Fitting a nanobody to a Rathayibacter helix-turn-helix protein

How does a binder cover a mostly helical surface where greasy, polar and charged side chains lie close together? Burying hydrocarbon is usually favorable, but every polar group stripped of water needs a new partner. That is the problem posed by our target, an HTH psq-type domain-containing protein from an unclassified Rathayibacter.

The target sequence, possibly one domain of the protein: MRLSDEQKTKLAAEYAAGGNIRQLAMSWGVSREAVRSALKQQHVPVRQVVLTENQLEDAASMKTRGWSLNQLGALYGVDPKTMKARLLARAQGSE

The starting nanobody: DVQLVESGGGLVQPGGSLRLSCAASESISGINNLAWYRQGPGEQRELVAVIIGVGLPLYADSVKGRFTISRDNAKNMVYLLMSNLRPEDTAVYYCNRPNGGPWGQGTQVTVSS

Computed backbone of the complex, before any changes:
Amino acid sequence: MRLSDEQKTKLAAEYAAGGNIRQLAMSWGVSREAVRSALKQQHVPVRQVVLTENQLEDAASMKTRGWSLNQLGALYGVDPKTMKARLLARAQGSE
Amino acid sequence: DVQLVESGGGLVQPGGSLRLSCAASESISGINNLAWYRQGPGEQRELVAVIIGVGLPLYADSVKGRFTISRDNAKNMVYLLMSNLRPEDTAVYYCNRPNGGPWGQGTQVTVSS
Repeated sequence: MRLSDEQKTKLAAEYAAGGNIRQLAMSWGVSREAVRSALKQQHVPVRQVVLTENQLEDAASMKTRGWSLNQLGALYGVDPKTMKARLLARAQGSE
Repeated sequence: DVQLVESGGGLVQPGGSLRLSCAASESISGINNLAWYRQGPGEQRELVAVIIGVGLPLYADSVKGRFTISRDNAKNMVYLLMSNLRPEDTAVYYCNRPNGGPWGQGTQVTVSS
């Protein structure tokens, strides 16, 4: 689905308001690549997603309470594979 | 910072229903993530539900299928419809943004026969 210039402007505003690329792709019904292209056209730099130690601790606690990797990925803006790797590395390092 | 004020709590019997409301001091149409948390007696505050973007809801397993989060941007409201309530749902419920501002007073929900 191709986004209009007006839609790209609105999408960029939602990104500025704190939306991550995964969330925007899901909510707009477009690919993550389409979201990135819209942000590039709007001259909006893509933020680096860096999970802090506190965020990883919260994510680990949520995982033990039954939150899925897909849900955590959507919340933090990382793919589920990355989320799994980060949680596994944290668990091994804590021992 | 937007202020979020919780209301709608009360005493309810097991199996009952309540709708919690969260009134925002400013427009929420530009706020991507809005959430409900709860804190039971002697417990840490935990995320219960979050509504992402225009309406993608996420739920804790303990409430999935029983609770519904929604938002009404025109009214600057966030809601949590709670059904089939259990004693384990007893807590103070808070509305906030993930990584958001200060916590409000919350609204007490007590599920007891």

Every structure and every verdict on binding here comes from computation, and none from experiment. Residues are numbered sequentially along each chain, without an antibody numbering scheme. All substitutions are in the nanobody, whose binding loops are CDR1, CDR2 and CDR3. Each mutant is made from, and compared with, the current lead, meaning the best design so far.

1. What does Pro98Phe do in CDR3? The starting nanobody has no reliable placement on the target, so we cannot say what the proline touches. Result: Predicted affinity rises sharply, and this mutant becomes the current lead. Phe98 rests against target Leu75 and Tyr76, whose hydrophobic surfaces probably give the ring an anchorage.

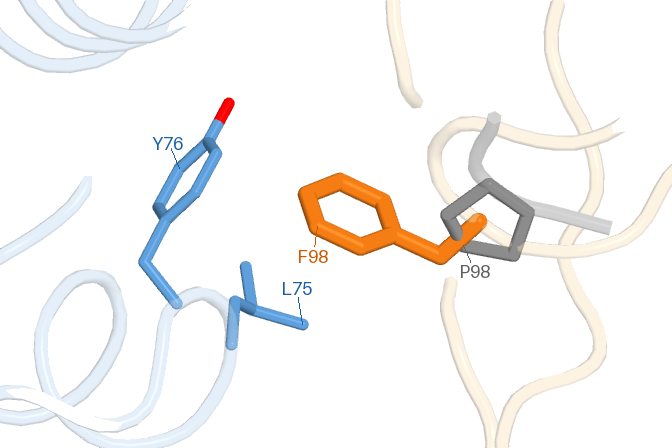
Pro98Phe beside target Leu75 and Tyr76, with the old side chain gray, the new one orange and target residues blue. Dashes in these pictures mark polar contacts in a single prediction; the text goes by what most predictions agree on, which may be fewer bonds.

2. How does Phe98Ile fare, with a branched side chain replacing the ring on target Leu75 and Tyr76? Result: Predicted affinity falls steeply, and Phe98 stays. The nanobody can no longer be placed with confidence, which suggests that being hydrophobic is not enough here.

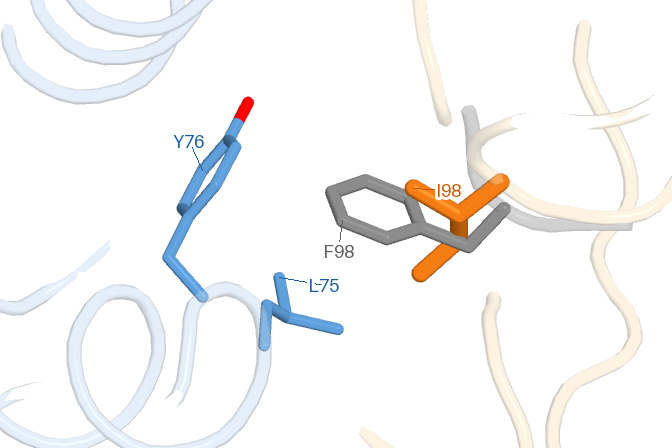
Phe98Ile laid onto the earlier design's pose, near target Leu75 and Tyr76.

3. What follows from Pro57Thr, at a CDR2 position with no lasting target contact? Result: Predicted affinity rises, and Thr57 is carried forward. It also stays clear of the target, but binder Asn32 now lies against target Ala17, and their backbones share a hydrogen bond. Removing the rigid proline may let the loops settle differently.

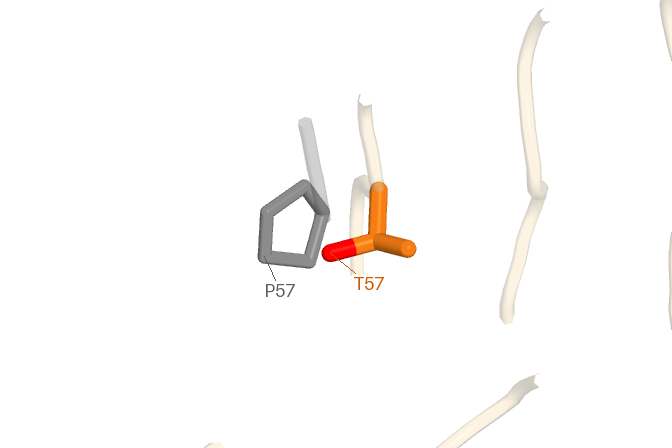
Pro57Thr, with no target residue near enough to draw.

4. With Thr57 in place, what does Phe98Ile do to the contact with target Leu75 and Tyr76? Result: Predicted affinity falls, so the current lead stands. Ile98 only grazes Leu75 and misses Tyr76, apparently lacking the ring's reach.

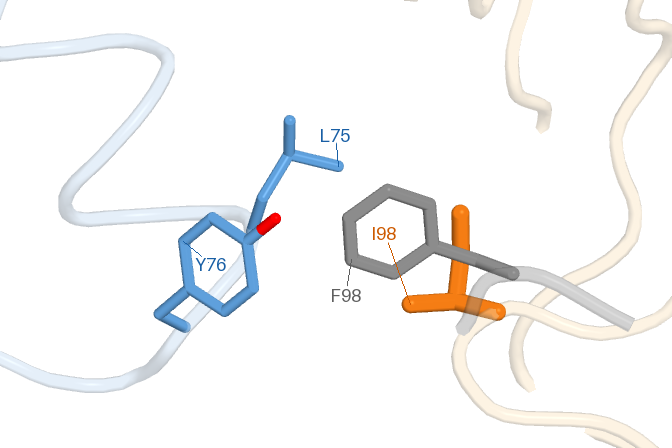
Phe98Ile beside target Leu75 and Tyr76.

5. And Phe98Ala, which offers target Leu75 and Tyr76 a methyl group in place of the ring? Result: A large fall in predicted affinity leaves Phe98 in place. Ala98 makes no persistent contact, and binder Val50 and Leu58 lose their hold on Leu75 too. The ring seems to support a wider hydrophobic cluster.

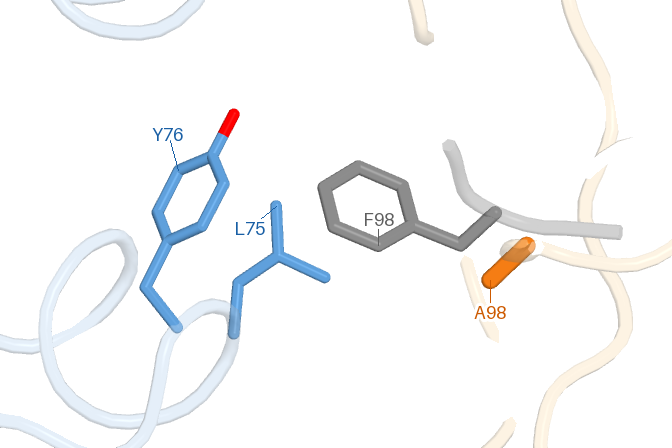
Phe98Ala with target Leu75 and Tyr76.

6. Next door in CDR3, Asn99 brushes target Gln55, Asp58 and Tyr76. What would you expect of Asn99Leu? Result: Predicted affinity is about unchanged, and Asn99 stays. Leucine fits against Gln55 and Tyr76, but this closer packing brings no evident benefit.

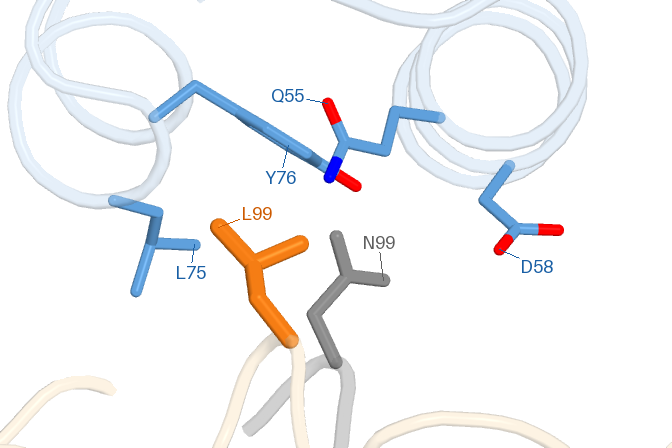
Asn99Leu among target Gln55, Asp58, Leu75 and Tyr76.

7. What about Gly30Glu + Asn32His + Ile52Phe? In CDR1, Gly30 skims target Ala17, while Asn32 lies along target Ala17, Gly18 and Gly19 and hydrogen-bonds to Gln23 and the Ala17 backbone. In CDR2, Ile52 leans on that same Gln23. Result: Predicted affinity rises, and all three enter the current lead. His32 keeps the asparagine's contacts and adds packing against target Glu14 and Gln23, Phe52 extends to target Leu75, and binder Leu58 meets target Gln71. Glu30 remains peripheral. The larger rings may fill the interface better, though no single substitution can take the credit.

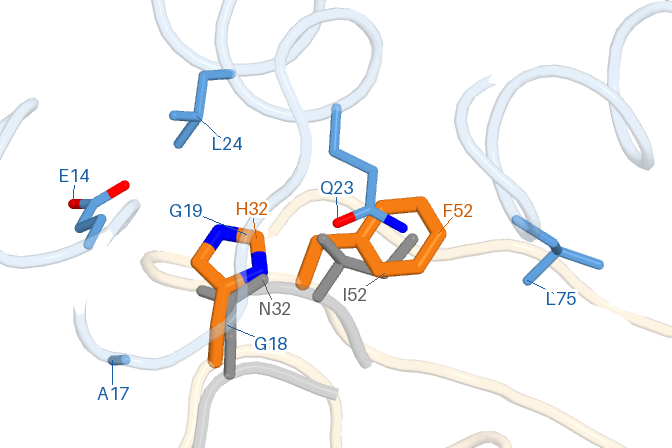
Asn32His + Ile52Phe with target Glu14, Ala17, Gly18, Gly19, Gln23 and Leu75.

8. How does His32Gln + Tyr59Arg compare? His32 covers target Glu14, Ala17 to Gly19, and Gln23, whereas Tyr59 in CDR2 lightly meets target Trp67 and Gln71. Result: Predicted affinity falls a long way, and neither is kept. Gln32 retains only packing against Gly18 and Gly19, and Arg59 is as loosely engaged as the tyrosine. The losses at position 32 are a plausible cause, but the arginine may contribute.

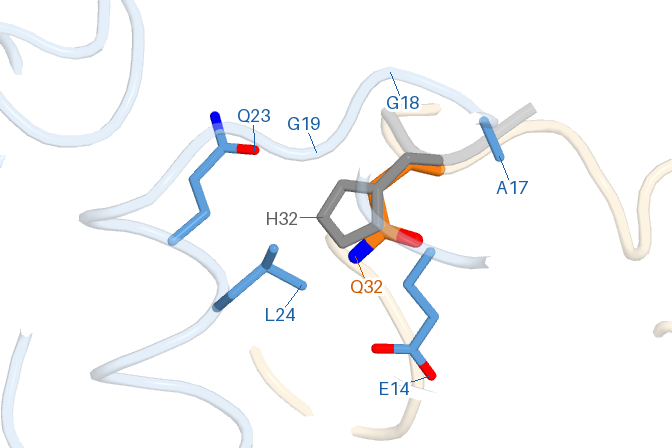
His32Gln near target Glu14, Ala17, Gly18, Gly19 and Gln23.

9. Phe52 touches target Gln23 and Leu75. What happens when Phe52Tyr adds a hydroxyl? Result: Predicted affinity falls, and the current lead is unchanged. Tyr52 keeps Gln23 but loses Leu75, perhaps because a polar tip sits poorly beside leucine.

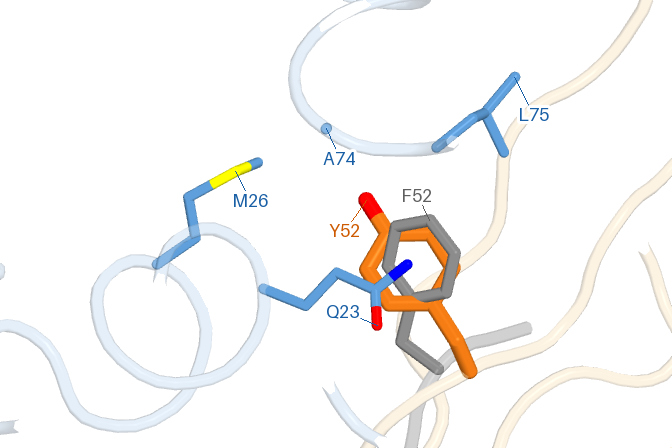
Phe52Tyr with target Gln23, Met26, Ala74 and Leu75.

10. Asn99 is in faint contact with target Gln55 and Tyr76. What does lengthening it through Asn99Gln do? Result: Predicted affinity holds roughly level, so Asn99 remains. Gln99 settles against Tyr76, and as with leucine, extra packing alone seems to count for little.

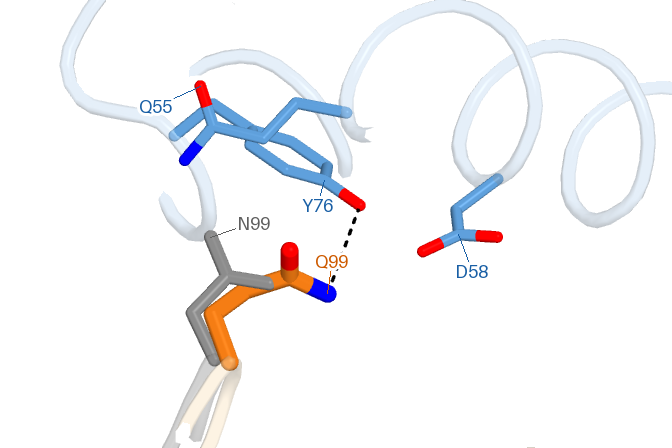
Asn99Gln beside target Gln55, Asp58 and Tyr76.

11. What if Phe52Asp replaces the ring on target Gln23 and Leu75 with a short carboxylate? Result: A rise in predicted affinity makes this the current lead. Asp52 hydrogen-bonds to target Gln23 and Ser27. Binder Val54 closes onto target Ser27 and Trp28, and His32 gains a hydrogen bond to target Glu14, although binder Leu58 leaves target Gln71. A small acceptor probably suits the amide and hydroxyl here while letting CDR2 approach.

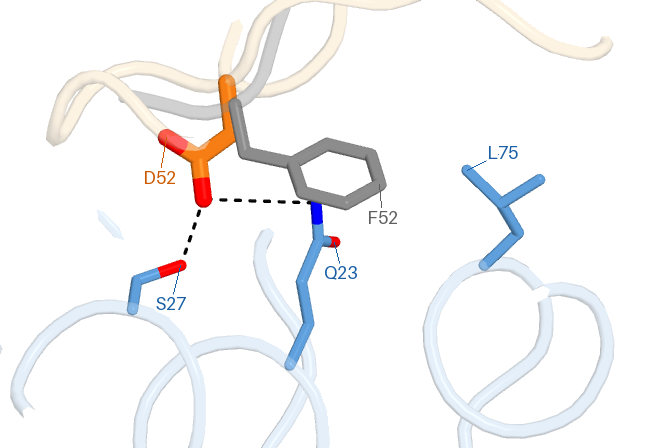
Phe52Asp with target Gln23, Ser27 and Leu75.

12. Where does His32Pro + Asp52Ile take us? His32 hydrogen-bonds to target Glu14 and the Ala17 backbone, and Asp52 to target Gln23 and Ser27. Result: Predicted affinity falls sharply, and the pair is dropped. Pro32 still touches Glu14, Ala17 and Gly19, and Ile52 touches Gln23, but those hydrogen bonds vanish along with the packing of binder Val54. New contacts from binder Ser29, Glu30 and Arg97 do not compensate. Proline lacks a backbone NH and isoleucine a polar side chain, so either or both could be responsible.

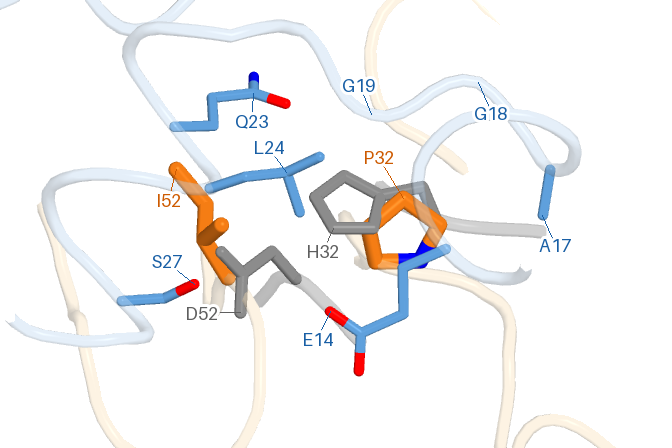
His32Pro + Asp52Ile near target Glu14, Ala17, Gly19, Gln23 and Ser27.

13. What of His32Gln + Asn33Thr + Gly53Arg? His32 holds target Glu14 and Ala17 to Gly19, its neighbor Asn33 hydrogen-bonds to target Gln23, and Gly53 in CDR2 just reaches target Lys10 and Glu14. Result: The fall in predicted affinity is large, and none is retained. Gln32 bonds to Gln23 and the Gly19 backbone, Arg53 bonds to the Ala17 backbone, and Thr33 merely brushes Gln23. Binder Asp52 loses target Ser27, and Val54 loses target Trp28. The new bonds may displace a better arrangement, but we cannot apportion the blame.

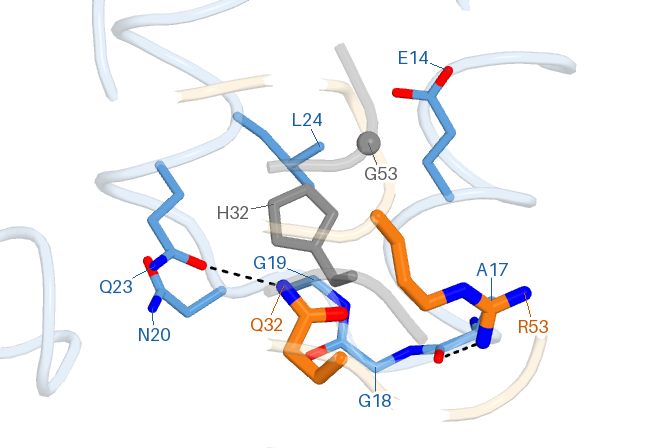
His32Gln + Gly53Arg with target Glu14, Ala17, Gly18, Gly19 and Gln23.

14. Leu58 in CDR2 sits against target Trp67 and Leu75. How does Leu58Phe do? Result: Predicted affinity falls heavily, and Leu58 stays. No dependable pose emerges, so it is only an inference that the ring is too bulky for this space.

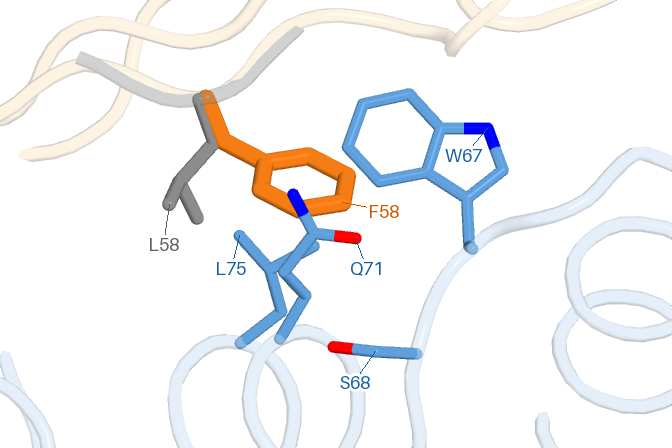
Leu58Phe laid onto the earlier design's pose, near target Trp67, Ser68, Gln71 and Leu75.

15. What does Tyr59Phe + Asn99Arg change? Tyr59 grazes target Trp67 and Gln71, and Asn99 grazes target Gln55, Asp58 and Tyr76. Result: Predicted affinity rises, and both join the current lead. Arg99 forms a salt bridge with Asp58, hydrogen-bonds to target Asn54, and lies along Gln55 and Tyr76. The Phe59 backbone bonds to Gln71, and binder Leu56 meets target Ser27. Charge pairing may supply what leucine and glutamine lacked at position 99, though neither substitution is tested alone.

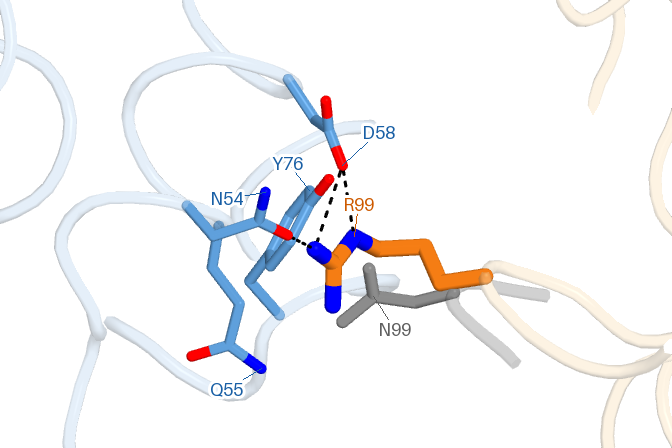
Asn99Arg among target Asn54, Gln55, Asp58 and Tyr76.

16. How does Asp52Tyr fare in this setting, where the aspartate bonds to target Gln23 and Ser27? Result: Predicted affinity falls steeply, so Asp52 remains. Tyr52 only rests on Gln23. Despite some new contacts elsewhere, binder His32 and Arg99 lose their hydrogen bonds to target Glu14 and Asn54, and Val54 leaves target Trp28. The bulky ring probably shifts the wider interface.

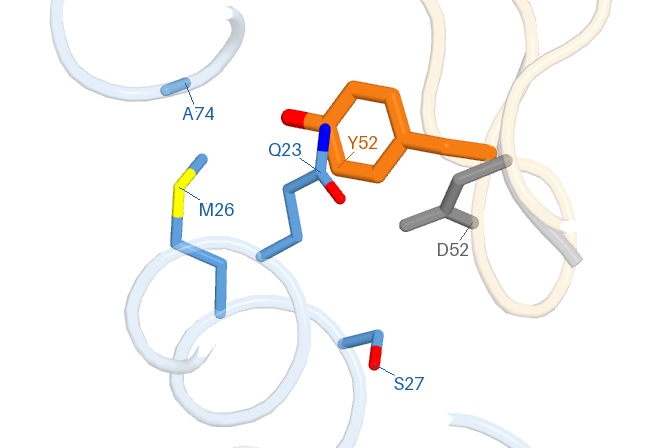
Asp52Tyr with target Gln23, Met26, Ser27 and Ala74.

17. Phe59 bonds to target Gln71 through its backbone. What would you predict for Phe59His? Result: Predicted affinity falls greatly, and Phe59 is kept. The backbone bond survives, while target Gln23 trades its hydrogen bond with binder Asp52 for one with His32. These contacts do not readily explain so large a loss.

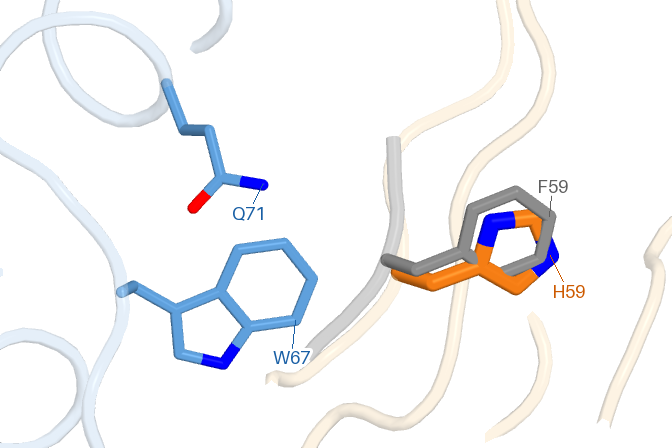
Phe59His beside target Trp67 and Gln71.

The best design overall is mutant 15, which carries Gly30Glu + Asn32His + Ile52Asp + Pro57Thr + Tyr59Phe + Pro98Phe + Asn99Arg. Its predicted affinity is far above that of the start, and its interface is modelled with confidence.

Its sequence: DVQLVESGGGLVQPGGSLRLSCAASESISEIHNLAWYRQGPGEQRELVAVIDGVGLTLFADSVKGRFTISRDNAKNMVYLLMSNLRPEDTAVYYCNRFRGGPWGQGTQVTVSS

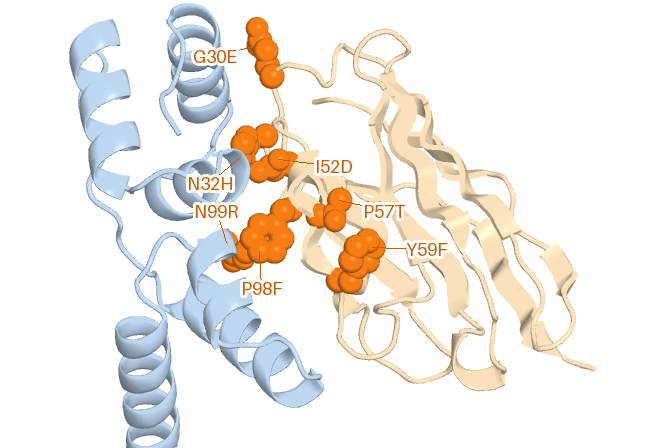
The whole final complex, with the target pale blue, the binder pale orange and side chains that differ from the start as orange spheres.

What, then, does this target want? The predictions favor a hydrophobic cluster around target Leu75, built from binder Val50, Leu58 and an aromatic Phe98 that also covers target Tyr76. At the polar patch they favor a short acceptor, binder Asp52, facing target Gln23 and Ser27. They also support binder His32 along target Glu14 and Ala17 to Gly19, and a positive Arg99 opposite target Asp58, although that evidence comes from combined substitutions. In CDR2, threonine is preferred to proline at 57, and phenylalanine to histidine at 59. The modelled framework adds untested contacts, with Glu46 pairing with target Arg65, and Leu47 and Ala60 against target Trp67.

The predictions argue against shrinking Phe98 to an aliphatic residue, placing a ring at binder position 52 or 58, and combinations that remove His32. Extra neutral packing at position 99 earns nothing in these models, so judge a new contact by how well its chemistry matches its partner.